# Changing a minibinder against a tetracycline repressor-like protein

The target is a tetracyclin repressor-like C-terminal domain-containing protein from Alphaproteobacteria. Its site is mostly helical, mixing nonpolar side chains with charged and polar ones.

Target sequence: MCGEIDETIEVNLQLLERFKVMTRMLGLEVPESVASGPRGLADPKGRAAYMEQIFQLGLMRALKDAQAAEEDETVDAIASQAIAFARLAGFIAGQLPPDADLFRAVIEAVTTGHSETAKLQQQYRSNQAEAHGHDHDHGHHHPHDEPHRH

Starting binder, 78 residues: SEEEEMRRLVREYVRIWLRLFRPVARHGKSRDVAQAALALLEALYRFFKDYLGEEEKRDAEEVRRMLIEALEEMERAQ

Here is the predicted structure of the unmutated complex.
Amino acid sequence: MCGEIDETIEVNLQLLERFKVMTRMLGLEVPESVASGPRGLADPKGRAAYMEQIFQLGLMRALKDAQAAEEDETVDAIASQAIAFARLAGFIAGQLPPDADLFRAVIEAVTTGHSETAKLQQQYRSNQAEAHGHDHDHGHHHPHDEPHRH
Amino acid sequence: SEEEEMRRLVREYVRIWLRLFRPVARHGKSRDVAQAALALLEALYRFFKDYLGEEEKRDAEEVRRMLIEALEEMERAQ
């Protein structure tokens, strides 16, 4: 038991050291360790919760930067974030031995994120159709609510 | 089959990137972003060519041309 735990810990420390070295080779400072960090990553629900937290943080940062970009550079800001996150995903995946399941999971995650936008767009169109139907039922095209102004 | 499912996943993945790169070519202002988009598109094509259908190949070639034209236009405007 102790020997098996020690060997697993040693493999994990070697992976982390290589990650730190590669980060320094990019000209970046390795951040200091903090006592607080993700927990429960061996559990699928813990992993899912952690991944959702990271997704939301990244999305809010991407939106914040797009809002702050110059008015005619919104496309550039959004595209820059997507490309940079793809590069980051590849760099992080490269810290682990090659695994077809990991690469498939990353591809599926990108598809999932894009599919979420399709679902939200469908909801938006359904909300718009219901509002227009409500307006037409009353015989008015200009209700006082904001989204239905002509 | 597992190979058929992987082909579907790869095609969808490439289509998602092409949907991003079109507005970069049409409306983007940054040469660096357009160059990064072109580089990523070429890498996607190189690594996944054998998975792509004719529609994806045609779309990738069109978007590549659009990005090259956009980069040339940005250079002339300088």

All structures and outcomes here are computed, and none comes from an experiment. Each mutant changes the binder and is compared with the baseline, the best design so far. Target residues are marked as such.

## Aspartate in place of Ile16, phenylalanine in place of Trp17, arginine in place of Lys29

Ile16 meets target Val110, Thr111 and His114; Trp17 covers target Ala82, Ile83 and Ala86; Lys29 touches target Asp72, Glu73 and Asp76. How does this mutant fare?

Prediction: It comes out far behind, with no reliable pose. Burying a charge and shrinking the ring may both spoil nonpolar packing.

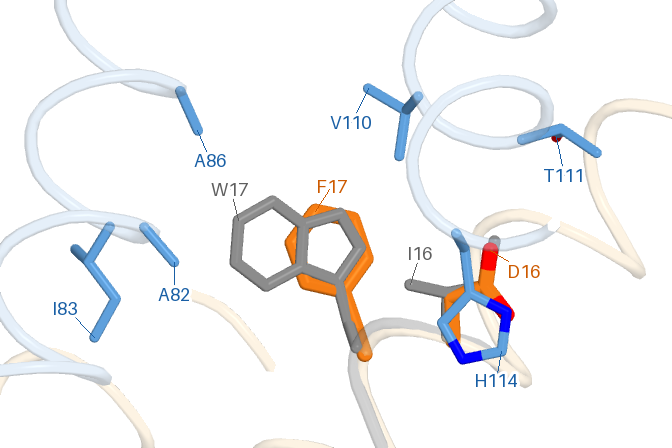
Phe17 and Asp16 overlaid on the earlier pose near target Ile83 and Val110, with old side chains gray, new ones orange and target residues blue. The close-ups each come from a single predicted structure, whose polar contacts are dashed; the text goes by what most predictions agree on, which may be fewer bonds.

## Serine in place of Arg19 and Ala37, methionine in place of Ala60

Arg19 hydrogen-bonds to target His114, Ala37 grazes target Ile83, and Ala60 has no lasting contact. What follows?

Prediction: The mutant is about level, and the baseline stays. Both serines only brush those partners, Met60 stays clear, and Phe21 loses target Ile83. The hydrogen bond seems dispensable.

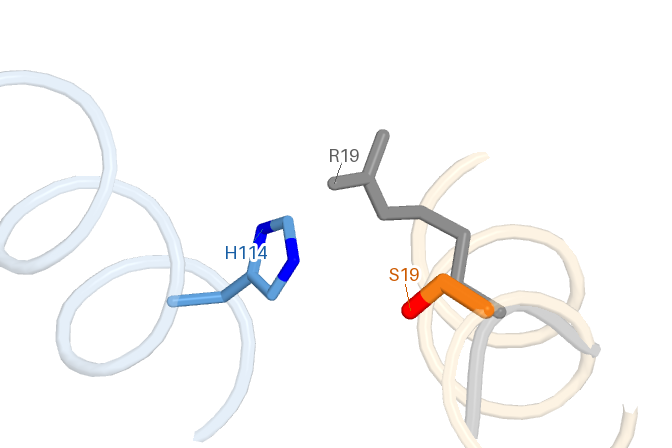
Serine in place of Arg19, with target His114.

## Methionine in place of Pro23 and Leu40

Pro23, in helix 1, rests against target Val75; Leu40, in helix 2, meets target Ile83. What do longer side chains do?

Prediction: They greatly stabilize the modelled complex and enter the baseline. Both contacts persist, and His27 now reaches target Val75. Flexible methionine may fit better, or removing proline may steady the helix; neither change is tested alone.

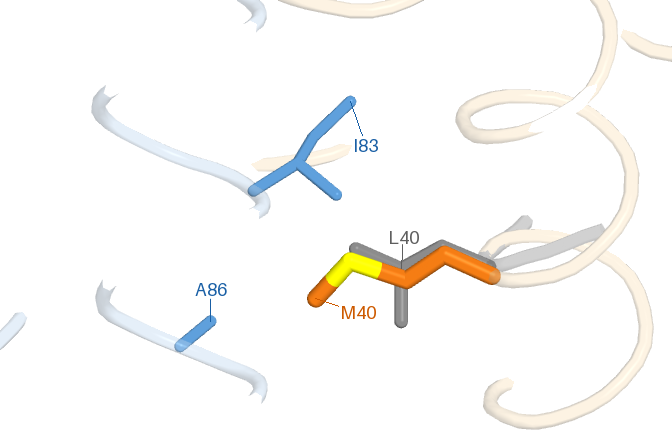
Methionine in place of Leu40, with target Ile83 and Ala86.

## Glutamine in place of Met6, valine in place of Phe47, tryptophan in place of Phe48

All three old residues lie against target Phe103. What does reshaping this cluster do?

Prediction: The mutant comes out behind. Gln6 skims target Arg104, Val47 loses contact, and Trp48 meets target Ile107. Uncovering target Phe103 is a plausible cost.

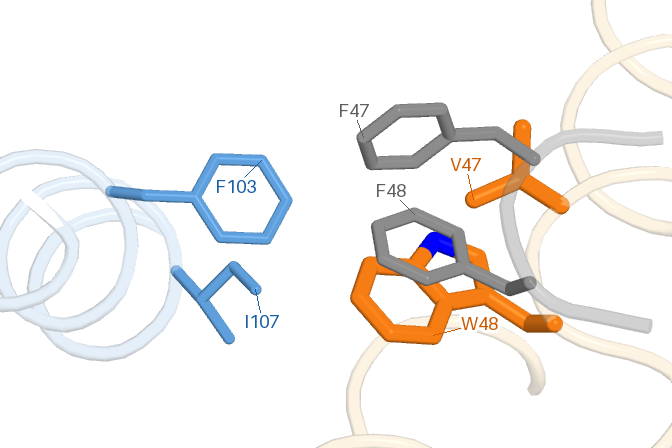
New Trp48 and Val47, with target Phe103 and Ile107.

## Aspartate in place of Glu12, proline in place of Gly28, histidine in place of Lys29

Glu12 touches target Thr111. In the loop, Gly28 grazes target Val75 and Asp76, and Lys29 makes a backbone hydrogen bond to the latter. Ahead or behind?

Prediction: Far behind, without a dependable placement. Proline may distort the loop by restricting its backbone.

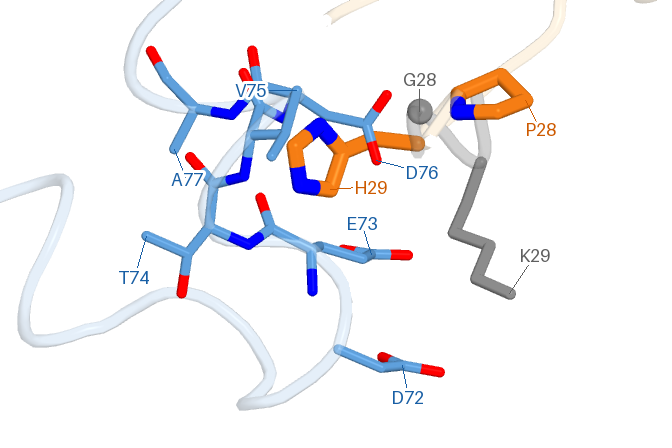
New His29 and Pro28 on the earlier pose, with target Val75 and Asp76.

## Proline in place of Val10, arginine in place of Leu20, serine in place of Ala37

Leu20 covers target Ala79, while Val10 and Ala37 brush target Ile107 and Ile83, respectively. How does the complex respond?

Prediction: Strong destabilization is expected, and the pose is uncertain. Proline could disrupt helix 1, and arginine brings charge to a nonpolar contact.

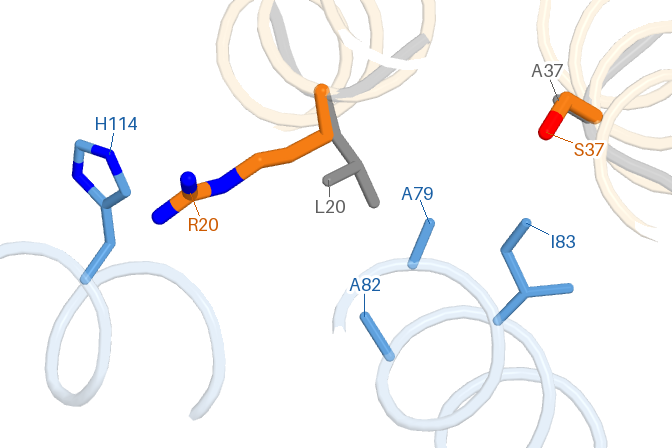
New Arg20 and Ser37 on the earlier pose, with target Ala79 and Ile83.

## Leucine in place of Ile16, phenylalanine in place of Trp17, methionine in place of Val33

Ile16 meets target His114, Trp17 the patch around target Ile83, and Val33 target Asp76. Are these nonpolar side chains interchangeable?

Prediction: The mutant falls far behind and cannot be placed reliably. Shape probably matters alongside hydrophobicity.

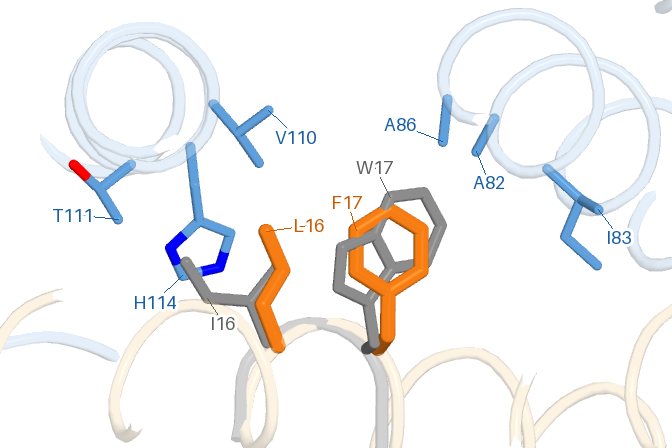
New Phe17 and Leu16, with target Ile83 and His114.

## Lysine in place of Met6, valine in place of Met23, tyrosine in place of Phe47

Met6 and Phe47 contact target Phe103, and Met23 contacts target Val75. What happens?

Prediction: The changes destabilize the modelled complex. Val23 keeps its partner and Ile16 gains target Thr111, but Lys6 disengages and Tyr47 only grazes target Phe103. Thinner packing there may again be responsible.

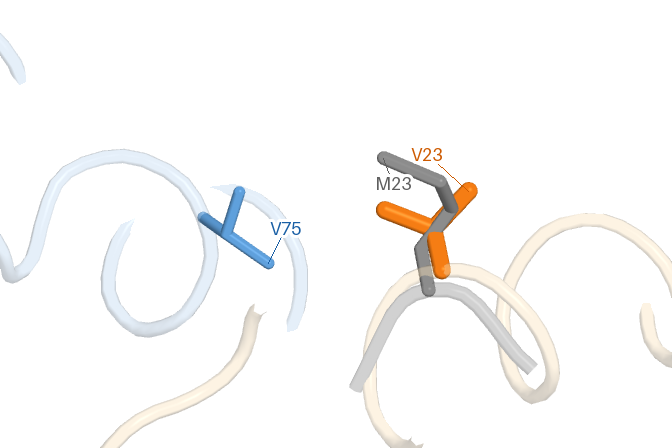
Valine in place of Met23, with target Val75.

## Glutamine in place of Arg19, leucine in place of Lys29

Arg19 hydrogen-bonds to target His114, and Lys29 has its backbone bond to target Asp76. Where does this mutant land?

Prediction: Far behind, with no trustworthy pose. Since serine is tolerated at position 19, suspicion falls on leucine unsettling the loop.

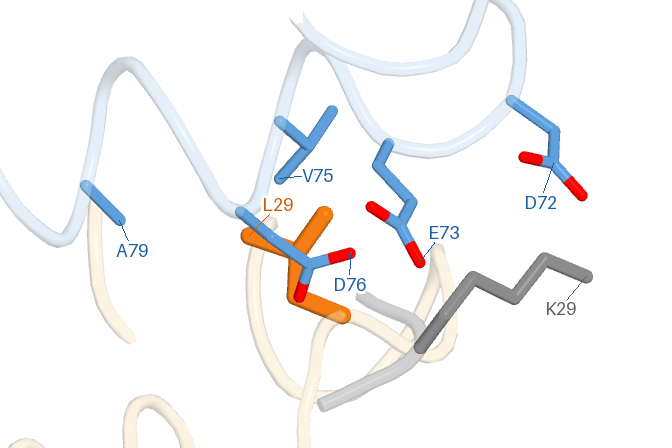
New Leu29 on the earlier pose, with target Asp72, Glu73 and Asp76.

## Methionine in place of Trp17, asparagine in place of Arg19, lysine in place of Leu20

Trp17 and Leu20 cover the target's stretch from Ala79 to Ala86, while Arg19 reaches target His114. What is the effect?

Prediction: The computed complex is greatly destabilized, leaving its arrangement unclear. Losing the ring and adding charge probably suit this nonpolar stretch poorly.

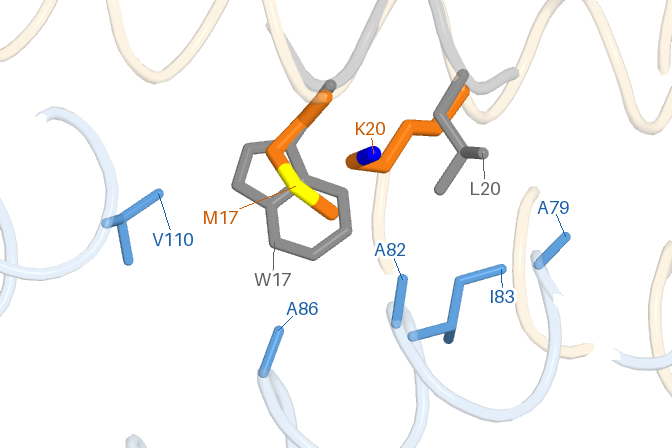
New Met17 and Lys20, with target Ala79 and Ile83.

## Valine in place of Ile16, alanine in place of Trp17, leucine in place of Ala36

Ile16 touches target His114; Trp17 and Ala36 share target Ile83. What does redistributing their bulk do?

Prediction: The mutant trails badly and lacks a settled pose. Alanine may leave a cavity, while leucine may crowd the interface.

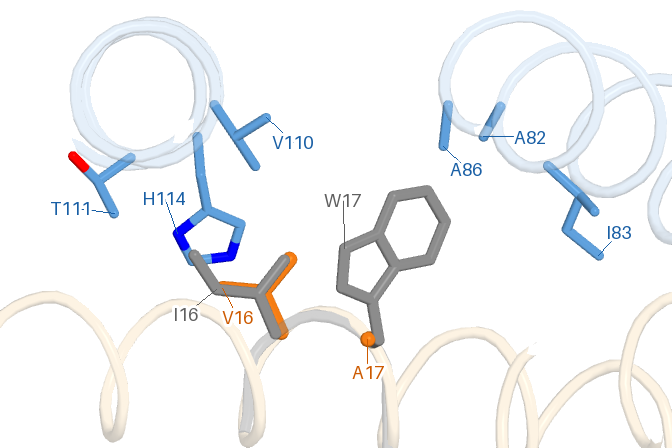
New Ala17 and Val16, with target Ile83 and His114.

## Arginine in place of Glu12, glycine in place of Ser30, tryptophan in place of Val33

Glu12 meets target Thr111. Ser30 and Val33 touch target Asp76, Ser30 adding a backbone hydrogen bond. How does this mutant compare?

Prediction: It comes out far behind, its contacts unresolved. Glycine could loosen the loop, and tryptophan may not fit.

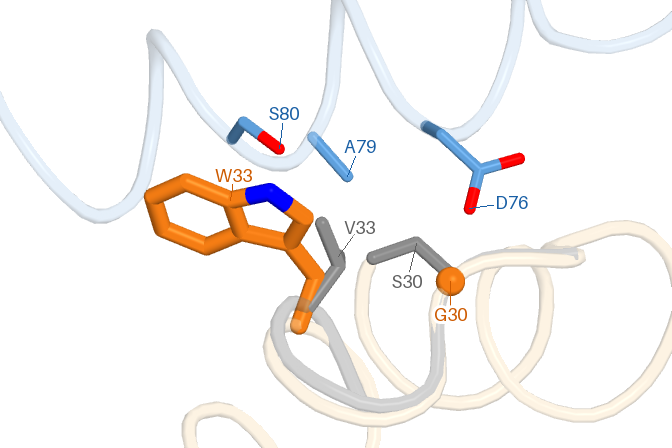
New Trp33 and Gly30, with target Asp76 and Ser80.

## Leucine in place of Val10, proline in place of Glu12, histidine in place of Phe47

Val10 brushes target Ile107, Glu12 meets target Thr111, and Phe47 meets target Phe103. Ahead or behind?

Prediction: Ahead, and all three changes carry forward. Leu10 still brushes its partner, Pro12 and His47 make no lasting contact, and Ile16 gains target Thr111. These contacts do not readily explain the improvement.

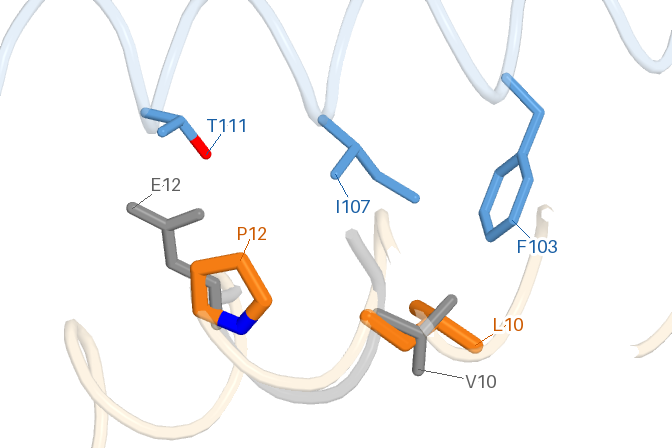
New Leu10 and Pro12, with target Ile107 and Thr111.

## Tryptophan in place of Glu2, leucine in place of Trp17, arginine in place of Lys29

Glu2 forms a salt bridge with target Arg104, Trp17 covers the patch around target Ile83, and Lys29 contacts target Asp72 and Asp76. What results?

Prediction: The changes are expected to destabilize the complex severely, and no convincing pose emerges. Losing tryptophan's broad ring is one likely cause.

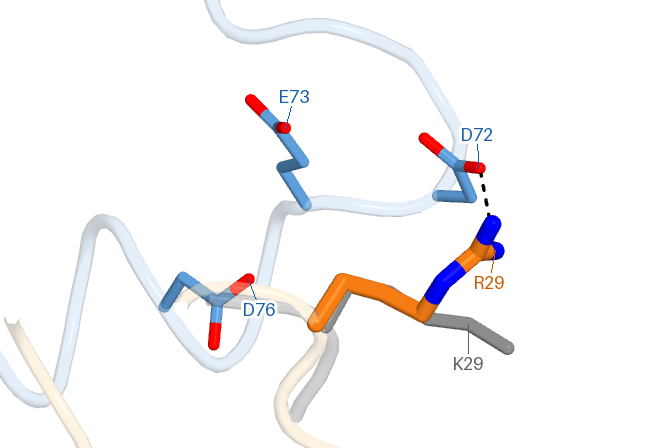
Arginine in place of Lys29, with target Asp72 and Asp76.

## Arginine in place of Glu2, serine in place of Arg19, lysine in place of His27

Glu2 pairs with target Arg104, Arg19 bonds to target His114, and His27 leans on target Val75. How does the mutant fare?

Prediction: It comes out ahead and becomes the baseline. Lys27 keeps target Val75, Arg2 and Ser19 disengage, and Lys29 loses target Asp72. No new contact explains this, though lysine's charge might suit the acidic surroundings.

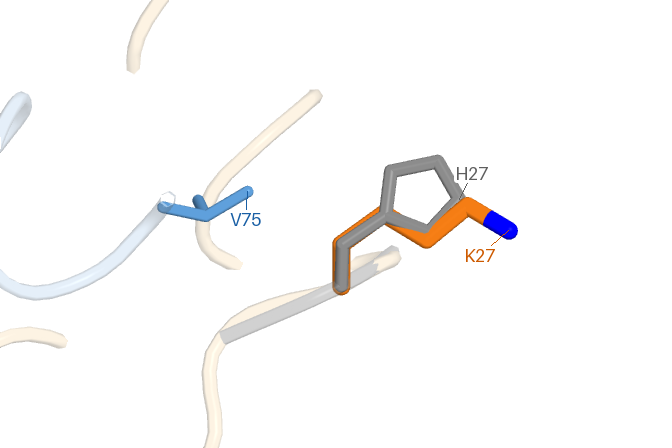
Lysine in place of His27, with target Val75.

## Glutamine in place of Leu20, proline in place of Phe21, phenylalanine in place of Lys29

Leu20 covers target Ala79, Phe21 meets target Ile83, and Lys29 bonds to target Asp76. What do these changes bring?

Prediction: A large computed destabilization, without a clear pose. Glutamine and proline probably weaken nonpolar packing, and proline may bend the helix.

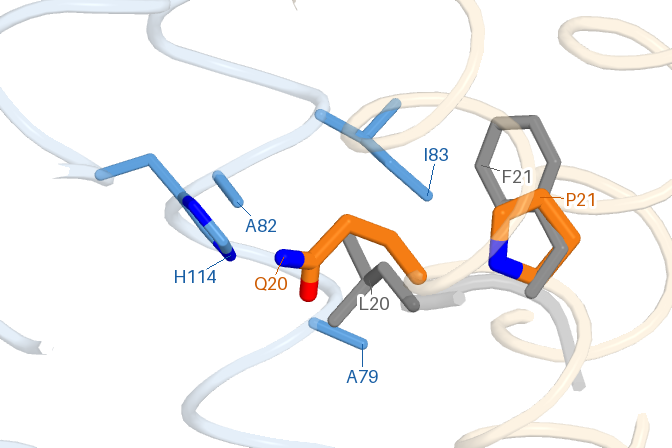
New Gln20 and Pro21 on the earlier pose, with target Ala79 and Ile83.

## Glutamine in place of Leu10, valine in place of Ile16, leucine in place of Val33

Leu10 skims target Phe103 and Ile107, Ile16 meets target Thr111 and His114, and Val33 touches target Asp76. Where does this mutant stand?

Prediction: Far behind, with its placement uncertain. Positions 16 and 33 may need exact shapes, or position 10 may resist polarity.

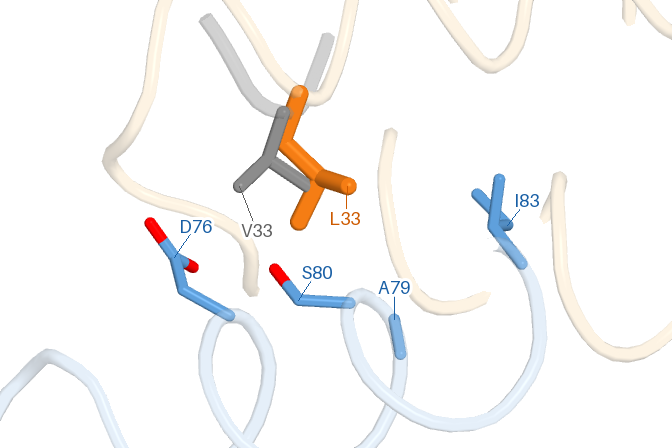
Leucine in place of Val33, with target Asp76 and Ser80.

## What the predictions favor

The best design comes out far ahead of the start in the prediction. It carries Arg2, Leu10, Pro12, Ser19, Met23, Lys27, Met40 and His47.

Final sequence: SREEEMRRLLRPYVRIWLSLFRMVARKGKSRDVAQAALAMLEALYRHFKDYLGEEEKRDAEEVRRMLIEALEEMERAQ

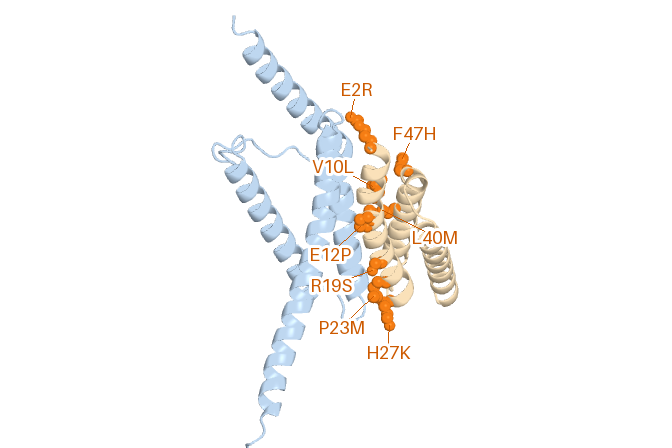
The final complex, target pale blue and binder pale orange, with changed side chains as orange spheres.

The predictions favor a closely fitted nonpolar face. Trp17 spans target Ala82, Ile83 and Ala86, Leu20 covers target Ala79, and Phe21, Ala36 and Met40 surround target Ile83. Leu9, Tyr13 and Ile16 line the target's helix from Arg104 to His114, while Met6 and Phe48 cover target Phe103. At the edges, long Met23 and Lys27 reach target Val75, Glu5 pairs with target Arg104, and Lys29 and Ser30 make backbone hydrogen bonds to target Asp76 beside compact Val33.

They disfavor mutants that shrink Trp17, make positions 6 or 20 polar, or replace Ile16, Val33 or loop residues 28 to 30. The contacts of Glu2, Glu12, Arg19 and Phe47 appear expendable. Because every mutant combines changes, these preferences for individual positions remain inferences.